The target is a bacterial DUF2591 domain-containing protein.

Target sequence: MTTAAGLTVASELAALRENATLLGWTLDELDGTTFVIGFKAQDGSGFWCRVHCDGYKARPPAWHWFNPETGAVDQSKDIPKKGGFFHGAGVICAPWNRLAYKTIDARGPHNDWSLGDWLANPKTGACRSLSAMALRIHHELQSGMKGRMAA

Starting minibinder sequence: MSPEELKKLAEIFVRESKDAEFLIKAFKITLKNMGYELVEAEESEDGTIMTFIIKNEKGELIKVIVPVPKQ

Structure prediction before any mutation:
Amino acid sequence: MTTAAGLTVASELAALRENATLLGWTLDELDGTTFVIGFKAQDGSGFWCRVHCDGYKARPPAWHWFNPETGAVDQSKDIPKKGGFFHGAGVICAPWNRLAYKTIDARGPHNDWSLGDWLANPKTGACRSLSAMALRIHHELQSGMKGRMAA
Amino acid sequence: MSPEELKKLAEIFVRESKDAEFLIKAFKITLKNMGYELVEAEESEDGTIMTFIIKNEKGELIKVIVPVPKQ
Repeated sequence: MTTAAGLTVASELAALRENATLLGWTLDELDGTTFVIGFKAQDGSGFWCRVHCDGYKARPPAWHWFNPETGAVDQSKDIPKKGGFFHGAGVICAPWNRLAYKTIDARGPHNDWSLGDWLANPKTGACRSLSAMALRIHHELQSGMKGRMAA
Repeated sequence: MSPEELKKLAEIFVRESKDAEFLIKAFKITLKNMGYELVEAEESEDGTIMTFIIKNEKGELIKVIVPVPKQ
């Protein structure tokens, strides 16, 4: 049925679709709280995320790296290599990514962040909407990326 | 990209950026990767308007004026 998270996602989709059109992202809306978004990196190569927004905005979405051909998530060949934000554990290291939290995912680098207080975390910054989060990922792929975690 | 599309693109970056440092860096990099150059960025005295001068692929200068949303 329609959920509070689904209504919140729907309220943010117009901005996300507009960003996608102008920035050349692909967007495949799987259901009311799940979508796949494709970005182009600085070298022209593609990177995709499958994004799970259950419990959004009370908790941040889960941003999985995604292979659009196989449907697999979080595989080394599909993960950008940069360090810091694109963490060496294979997760987006930000408070607005649920997978950055150790309590959620074993690869999460942070046991010191509070999931429920993610909007108050100073490192959330402007990333308080799906479109802002996607713009941040776009920026990081467009600047200083060192390829993929596995060649 | 038309001047109207460049204005919409600038609006995205102004709307979705926390601060001017990130805004200018991110917009500059994205424009460069599209074959453009961000030549100048200026905020109005009252902070309500950003003006960008963008050089297109033909070397022509395009002036883009966008509002800065209140927090």

All structures and binding effects described here were computed, not measured.

## Round 1

The binder received four changes: serine 2 to threonine, glutamate 16 to asparagine, phenylalanine 22 to tryptophan and glutamine 71 to asparagine. Glu16, in helix 1, had hydrogen-bonded to target Ser131 and touched Ala132 and Leu135. Phe22, in helix 2, had rested on target Arg136 and His139. The other two, in loops, had no lasting target contact.

Predicted binding rose, and this variant became the parent sequence. Asn16 kept target Ala132 and Leu135 without the hydrogen bond, Trp22 kept only target His139, and binder Ile12 reached target Leu135. Better packing around that leucine may have helped, but no single change could be credited.

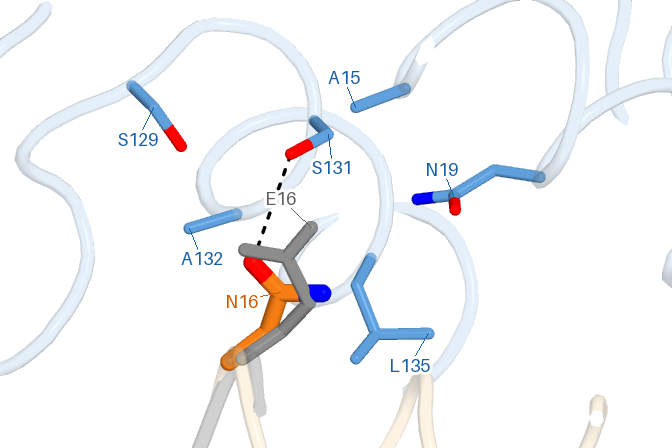
Glutamate 16 to asparagine near target Ser131, Ala132 and Leu135, with the old side chain gray, the new one orange and target residues blue. Each close-up shows one of several predicted models, with close polar atoms joined by dashes; the description keeps to bonds found in a majority of the models.

## Round 2

Binder leucine 9 was changed to tryptophan, serine 17 to isoleucine, tryptophan 22 to serine and alanine 26 to threonine. Leu9 had touched target Leu23, Ser17 had grazed target Ala126, and the other two had met target His139.

These changes greatly weakened predicted binding. The variant could not be placed reliably on the target. Crowding at position 9 and lost packing at position 22 were possible causes.

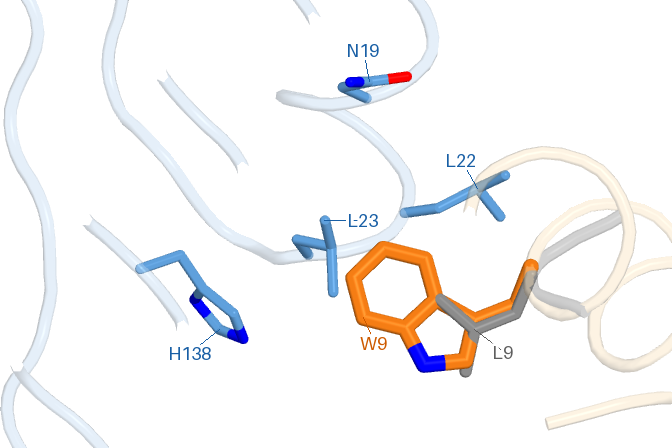
Leucine 9 to tryptophan, overlaid on the parent's pose, near target Leu22, Leu23 and His138.

## Round 3

Phenylalanine 13, in the binder's first helix, was changed to methionine. Its ring had lain against target Leu23 and Leu135.

The variant's predicted affinity sank far below that of the parent sequence, and no dependable binding arrangement emerged. Methionine is also hydrophobic, so the site probably required the ring's bulk and rigid shape.

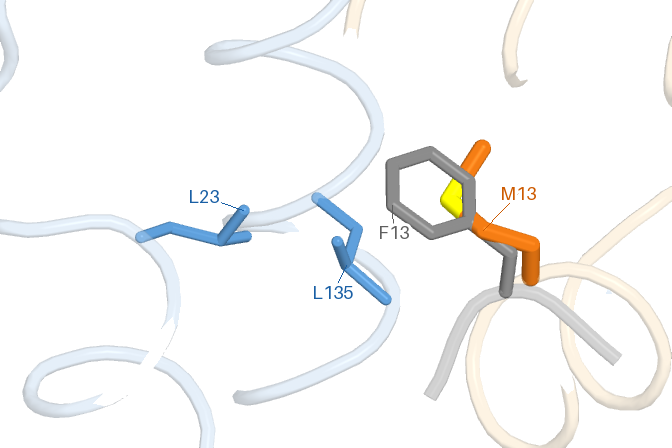
Phenylalanine 13 to methionine beside target Leu23 and Leu135.

## Round 4

Binder tryptophan 22, which had leaned on target His139, was changed to serine, this time alone.

Computed affinity was compromised. Ser22 made no lasting contact, and binder Lys18 lost target Ala126. Serine was probably too short to cover the histidine ring. The milder loss than in round 2 suggested that the other changes there had also done harm.

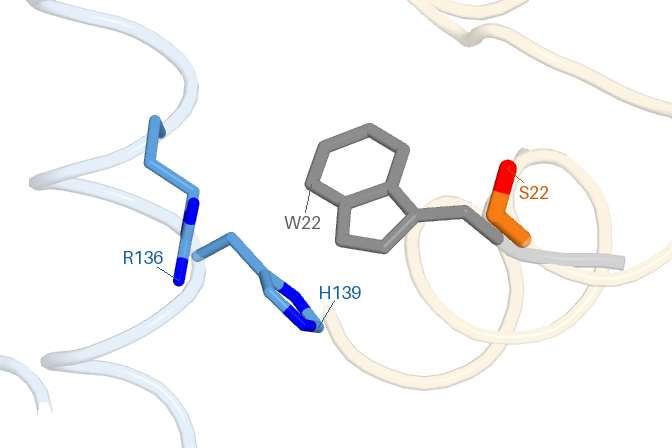
Tryptophan 22 to serine beside target Arg136 and His139.

## Round 5

Binder isoleucine 12 was changed to valine, phenylalanine 13 to histidine and lysine 18 to phenylalanine. Ile12 had touched target Asn19, Leu22 and Leu135; Phe13, target Leu23 and Leu135; and Lys18, target Gly125 and Ala126.

Modelled binding dropped sharply, leaving no credible complex to inspect. A polar histidine between two leucines was a likely cause, although it was not tested alone.

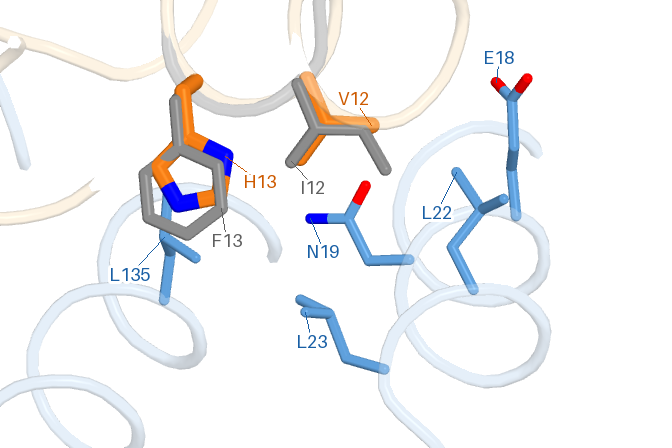
Isoleucine 12 to valine and phenylalanine 13 to histidine near target Asn19, Leu22, Leu23 and Leu135.

## Round 6

Binder isoleucine 12, which had contacted target Asn19, Leu22 and Leu135, was changed to tryptophan.

This left predicted binding about as it was, and the parent sequence was kept. Trp12 touched target Leu16, Asn19, Ser131 and Leu135. Binder Leu9 and Asn16 gained contacts, while binder Met34 lost target Leu23. There appeared to be room for a large ring, with gains and losses roughly cancelling.

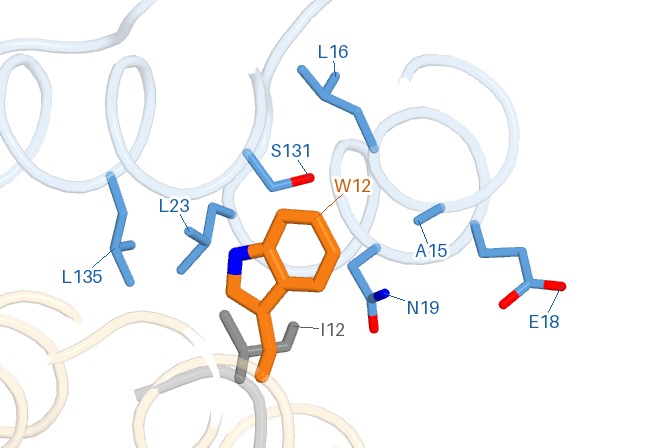
Isoleucine 12 to tryptophan among target Leu16, Asn19, Ser131 and Leu135.

## Round 7

Binder glutamate 5 was changed to aspartate, alanine 26 to serine and isoleucine 29 to glutamine. Glu5 had touched target Leu22; Ala26, target His139; and Ile29, target Gln142 and Ser143.

Expected affinity fell far below the parent's. Asp5 kept its contact and Ser26 added a hydrogen bond to target His139, but Gln29 lost target Ser143. Burying polar groups means stripping away their water, a cost the new bond may not have repaid.

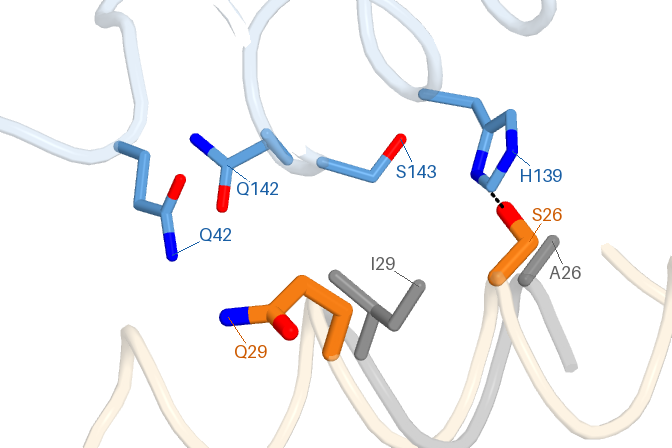
Isoleucine 29 to glutamine and alanine 26 to serine near target His139, Gln142 and Ser143.

## Round 8

Alanine 20, in the binder's second helix, was changed to valine. It had made no persistent target contact.

Predicted affinity improved, and the variant became the parent sequence. Val20 also stayed off the target, but binder Trp22 reached target Leu135, while binder Asn16 touched target Ser131 and hydrogen-bonded to the backbone of Ala132. The larger side chain probably acted indirectly, by repositioning its neighbours.

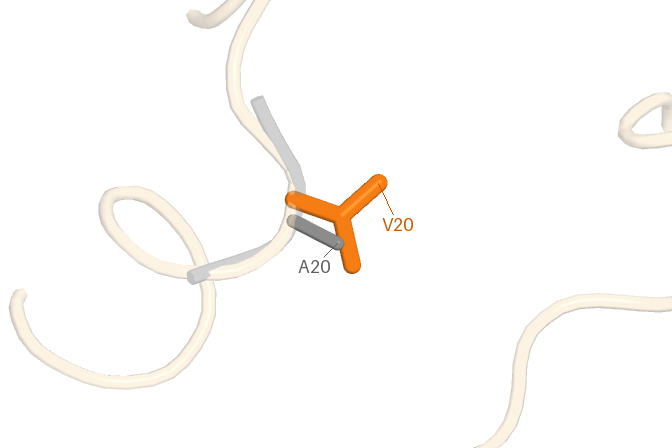
Alanine 20 to valine, with no target residue close enough to draw.

## Round 9

Binder threonine 2 was changed back to serine and asparagine 16 back to glutamate, together with lysine 18 to phenylalanine. Thr2 had no lasting contact. Asn16 had touched target Ser131, Ala132 and Leu135, bonding to the alanine's backbone, and Lys18 had sat near the like charge of target Arg128.

Predicted binding dropped. Glu16 hydrogen-bonded to target Ser131 and Phe18 met target Ala126, but binder positions 12, 16 and 22 all lost target Leu135. Uncovering that leucine may have outweighed any relief of charge repulsion.

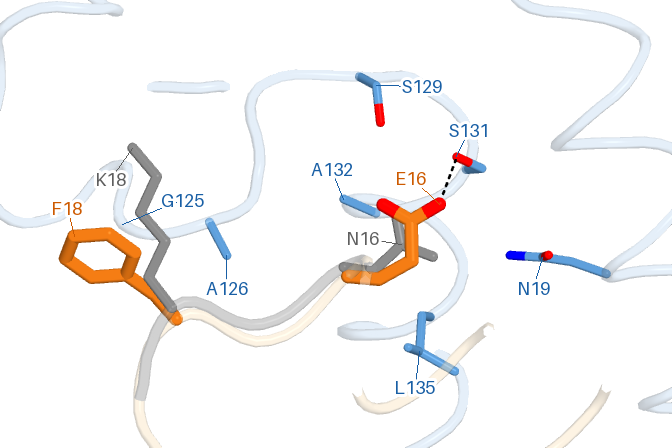
Asparagine 16 to glutamate and lysine 18 to phenylalanine near target Ala126, Ser131, Ala132 and Leu135.

## Round 10

Glycine 47, in a binder loop without regular target contact, was changed to lysine.

The change left computed binding essentially as it was and was not kept. Lys47 found no partner either, presumably lying too far from the interface.

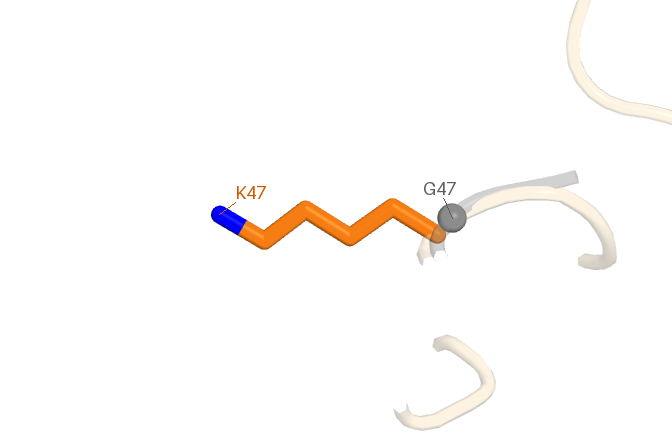
Glycine 47 to lysine, with no target residue near enough to show.

## Round 11

Binder lysine 18 was changed to proline, leucine 23 to methionine and valine 64 to alanine. Lys18, in the loop between the helices, had lain near target Arg128. The other two, in helix 2 and strand 3, had not engaged the target.

Predicted affinity rose above the parent's, and all three changes were carried forward. Pro18 rested on target Ala126, and binder Leu9 gained target Leu22. Proline may have helped by removing repulsion and stiffening the loop, but its effect was not isolated.

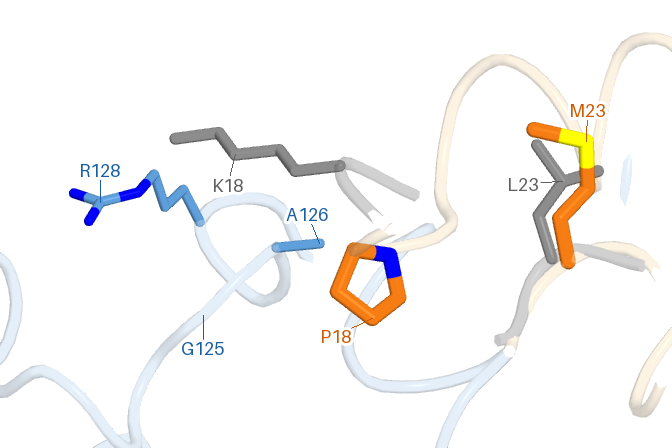
Binder lysine 18 to proline and leucine 23 to methionine, with target Gly125, Ala126 and Arg128.

## Round 12

Binder lysine 8 was changed to histidine, asparagine 16 to leucine and threonine 30 to tyrosine. Lys8 had brushed target Glu18 and Leu22, Asn16 had touched target Ser131 and Ala132, and Thr30 had hydrogen-bonded to target His138.

Modelled affinity was severely compromised. His8 met target Leu22 and Leu16 added target Leu135. Tyr30 still touched target His138 but bonded instead to the backbone of target Leu22 and Leu23. Binder Ile12 lost target Leu23 and Leu135, suggesting that the added bulk had disturbed existing packing.

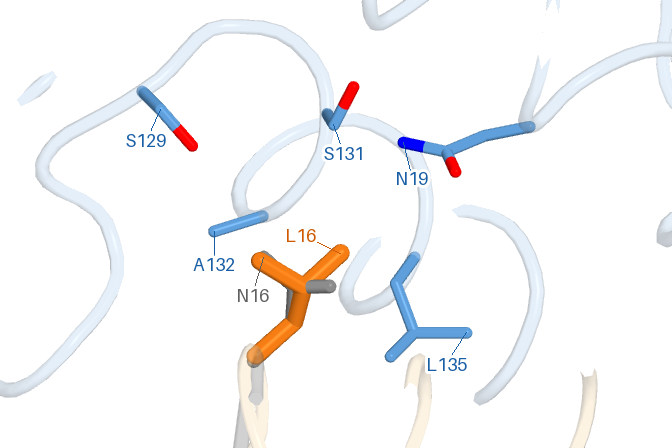
Asparagine 16 to leucine near target Ser131, Ala132 and Leu135.

## Round 13

Binder isoleucine 12 was changed to glutamate, phenylalanine 13 to lysine and arginine 15 to asparagine. The first two had together covered target Asn19, Leu22, Leu23 and Leu135, while Arg15 had only skimmed target Glu18.

Predicted binding dropped steeply, and the binder's placement became uncertain. Charged groups were probably too costly to bury against the leucine patch.

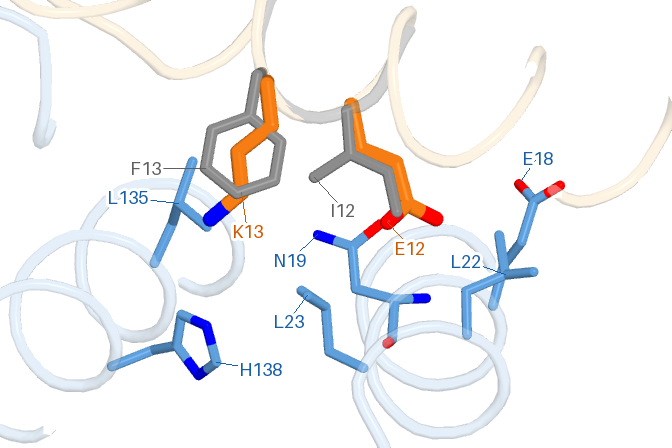
Isoleucine 12 to glutamate and phenylalanine 13 to lysine, overlaid on the parent's pose, near target Leu22, Leu23 and Leu135.

## Round 14

Binder leucine 9 was changed to alanine, asparagine 16 to alanine and threonine 30 to serine. Leu9 had touched target Leu22 and Leu23, Asn16 had met target Ser131 and Ala132, and Thr30 had bonded to target His138.

The changes greatly weakened computed binding. Ser30 kept its hydrogen bond, but Ala9 scarcely reached target Leu22 and Ala16 retained only target Ala132. Binder Asn33 lost its bond to the backbone of target Gln142, and binder Met34 lost target Leu23. The smaller side chains probably left the interface underfilled.

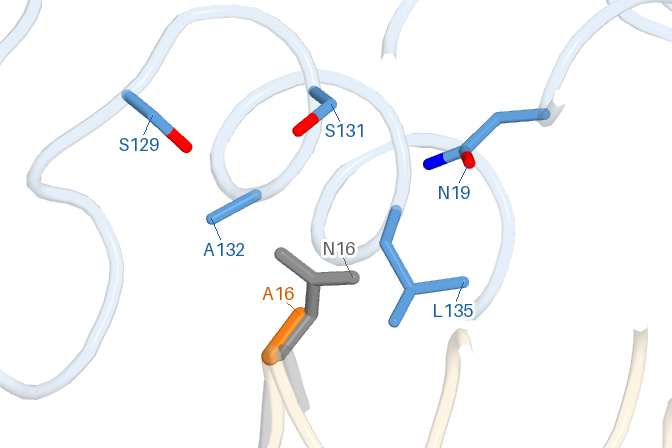
Asparagine 16 to alanine near target Ser131, Ala132 and Leu135.

## Round 15

Binder phenylalanine 13, which had bridged target Leu23 and Leu135, was changed to valine.

Predicted affinity sank far below that of the parent sequence. Val13 only grazed target Leu135, and binder Ile12 lost both leucines. As with methionine, hydrophobic character apparently could not replace the ring's size and shape.

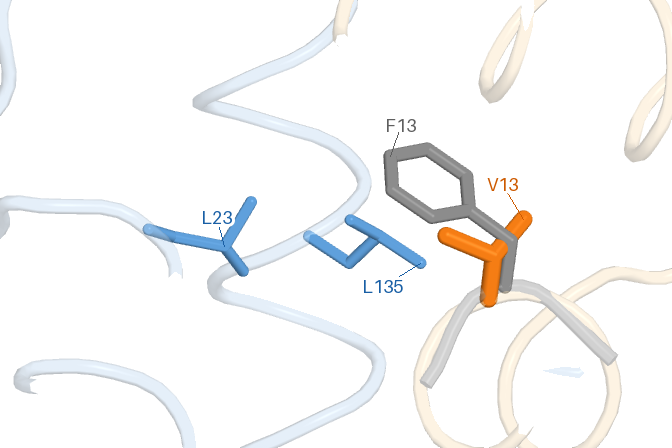
Phenylalanine 13 to valine beside target Leu23 and Leu135.

## Round 16

Binder isoleucine 12 was changed to tyrosine. It had contacted target Asn19, Leu22, Leu23 and Leu135.

Expected affinity was about unaltered, and the parent sequence stayed. Tyr12 gave up target Leu22 but reached Trp25 and Ser131, hydrogen-bonding to the serine's backbone. Binder Phe13 and Met34 lost target Leu23, which may have offset those gains.

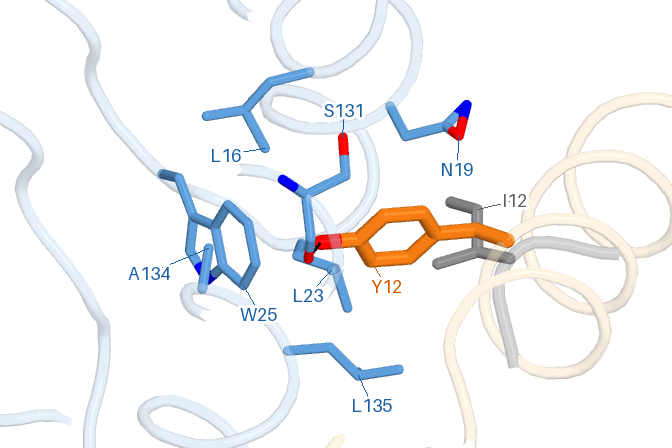
Isoleucine 12 to tyrosine among target Asn19, Leu23, Trp25, Ser131 and Leu135.

## Round 17

Binder isoleucine 12 was changed to asparagine, arginine 15 to asparagine and asparagine 33 to glutamine. Ile12 had covered target Asn19 and the leucine patch, Arg15 had brushed target Glu18, and Asn33 had hydrogen-bonded to the side chain and backbone of target Gln142.

Modelled binding dropped sharply. Asn12 bonded to target Asn19 but left the leucines, and Asn15 made no lasting contact. Gln33 still touched target Gln142 but bonded instead to the backbone of target Gln42. Binder Leu9, Phe13 and Trp22 also lost leucine contacts, so poorer hydrophobic packing was a likely contributor.

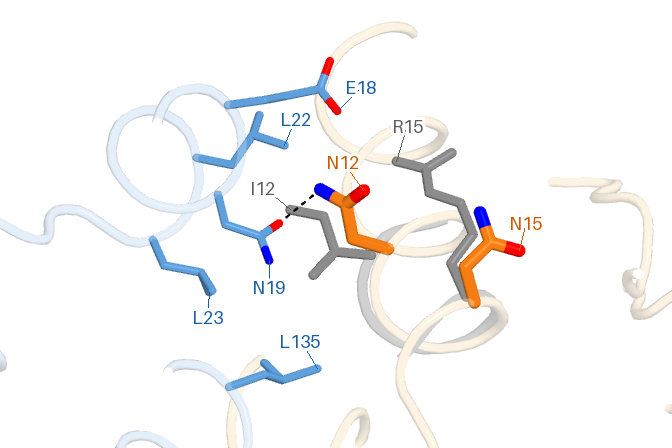
Isoleucine 12 to asparagine and arginine 15 to asparagine near target Glu18, Asn19, Leu22, Leu23 and Leu135.

## Round 18

Lysine 70, in the binder's tail, was changed to proline. It had formed no stable target contact.

This left predicted binding about level, and the change was not kept. Pro70 likewise stayed clear of the target, which probably explained the indifference.

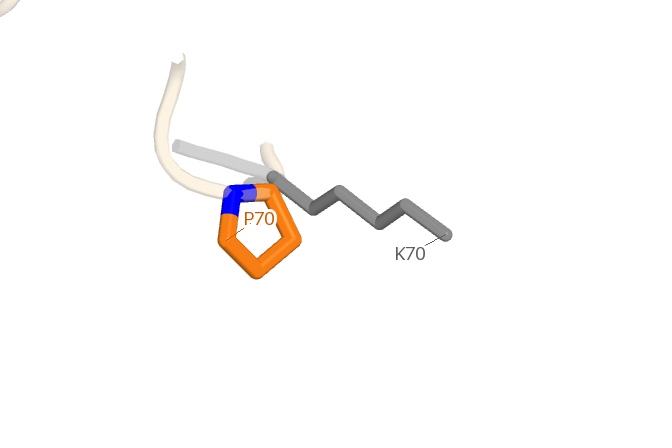
Lysine 70 to proline, with no target residue close enough to draw.

## The resulting design

The best design came from round 11 and included the changes from rounds 1 and 8. It was predicted to bind far better than the start, with a confidently modelled interface.

Final sequence: MTPEELKKLAEIFVRNSPDVEWMIKAFKITLKNMGYELVEAEESEDGTIMTFIIKNEKGELIKAIVPVPKN

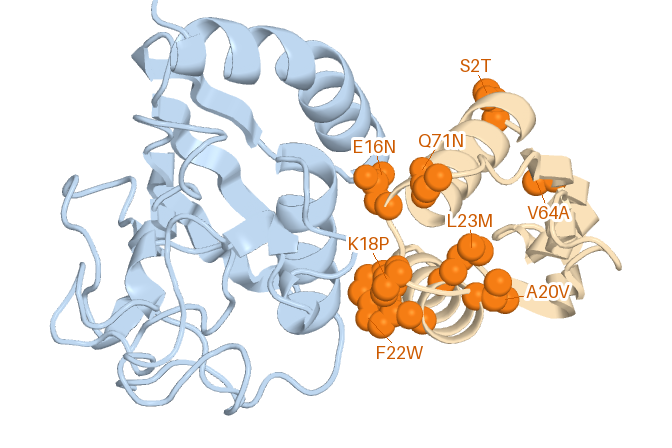
The whole final complex, with the target pale blue, the binder pale orange and side chains that differ from the start as orange spheres.

The predictions favored close hydrophobic coverage of target Leu22, Leu23 and Leu135 by binder Leu9, Ile12 and Phe13. Position 13 accepted none of the replacements tried, whereas position 12 tolerated large aromatic rings without benefit. Nearby, the better designs had asparagine at binder position 16, against target Ser131 and Ala132, and proline at 18, against target Ala126, although neither was tested alone.

Along binder helix 2, the predictions favored a supporting valine at 20, a large ring at 22 against target His139, and nonpolar Ala26 and Ile29. Binder Thr30 and Asn33 supplied hydrogen bonds to target His138 and Gln142. Evidence for positions 26 to 33 came only from combined changes. Overall, the predictions argued against putting polar or charged groups on the leucine patch, shrinking the side chains that covered it, or trading close packing for a new hydrogen bond.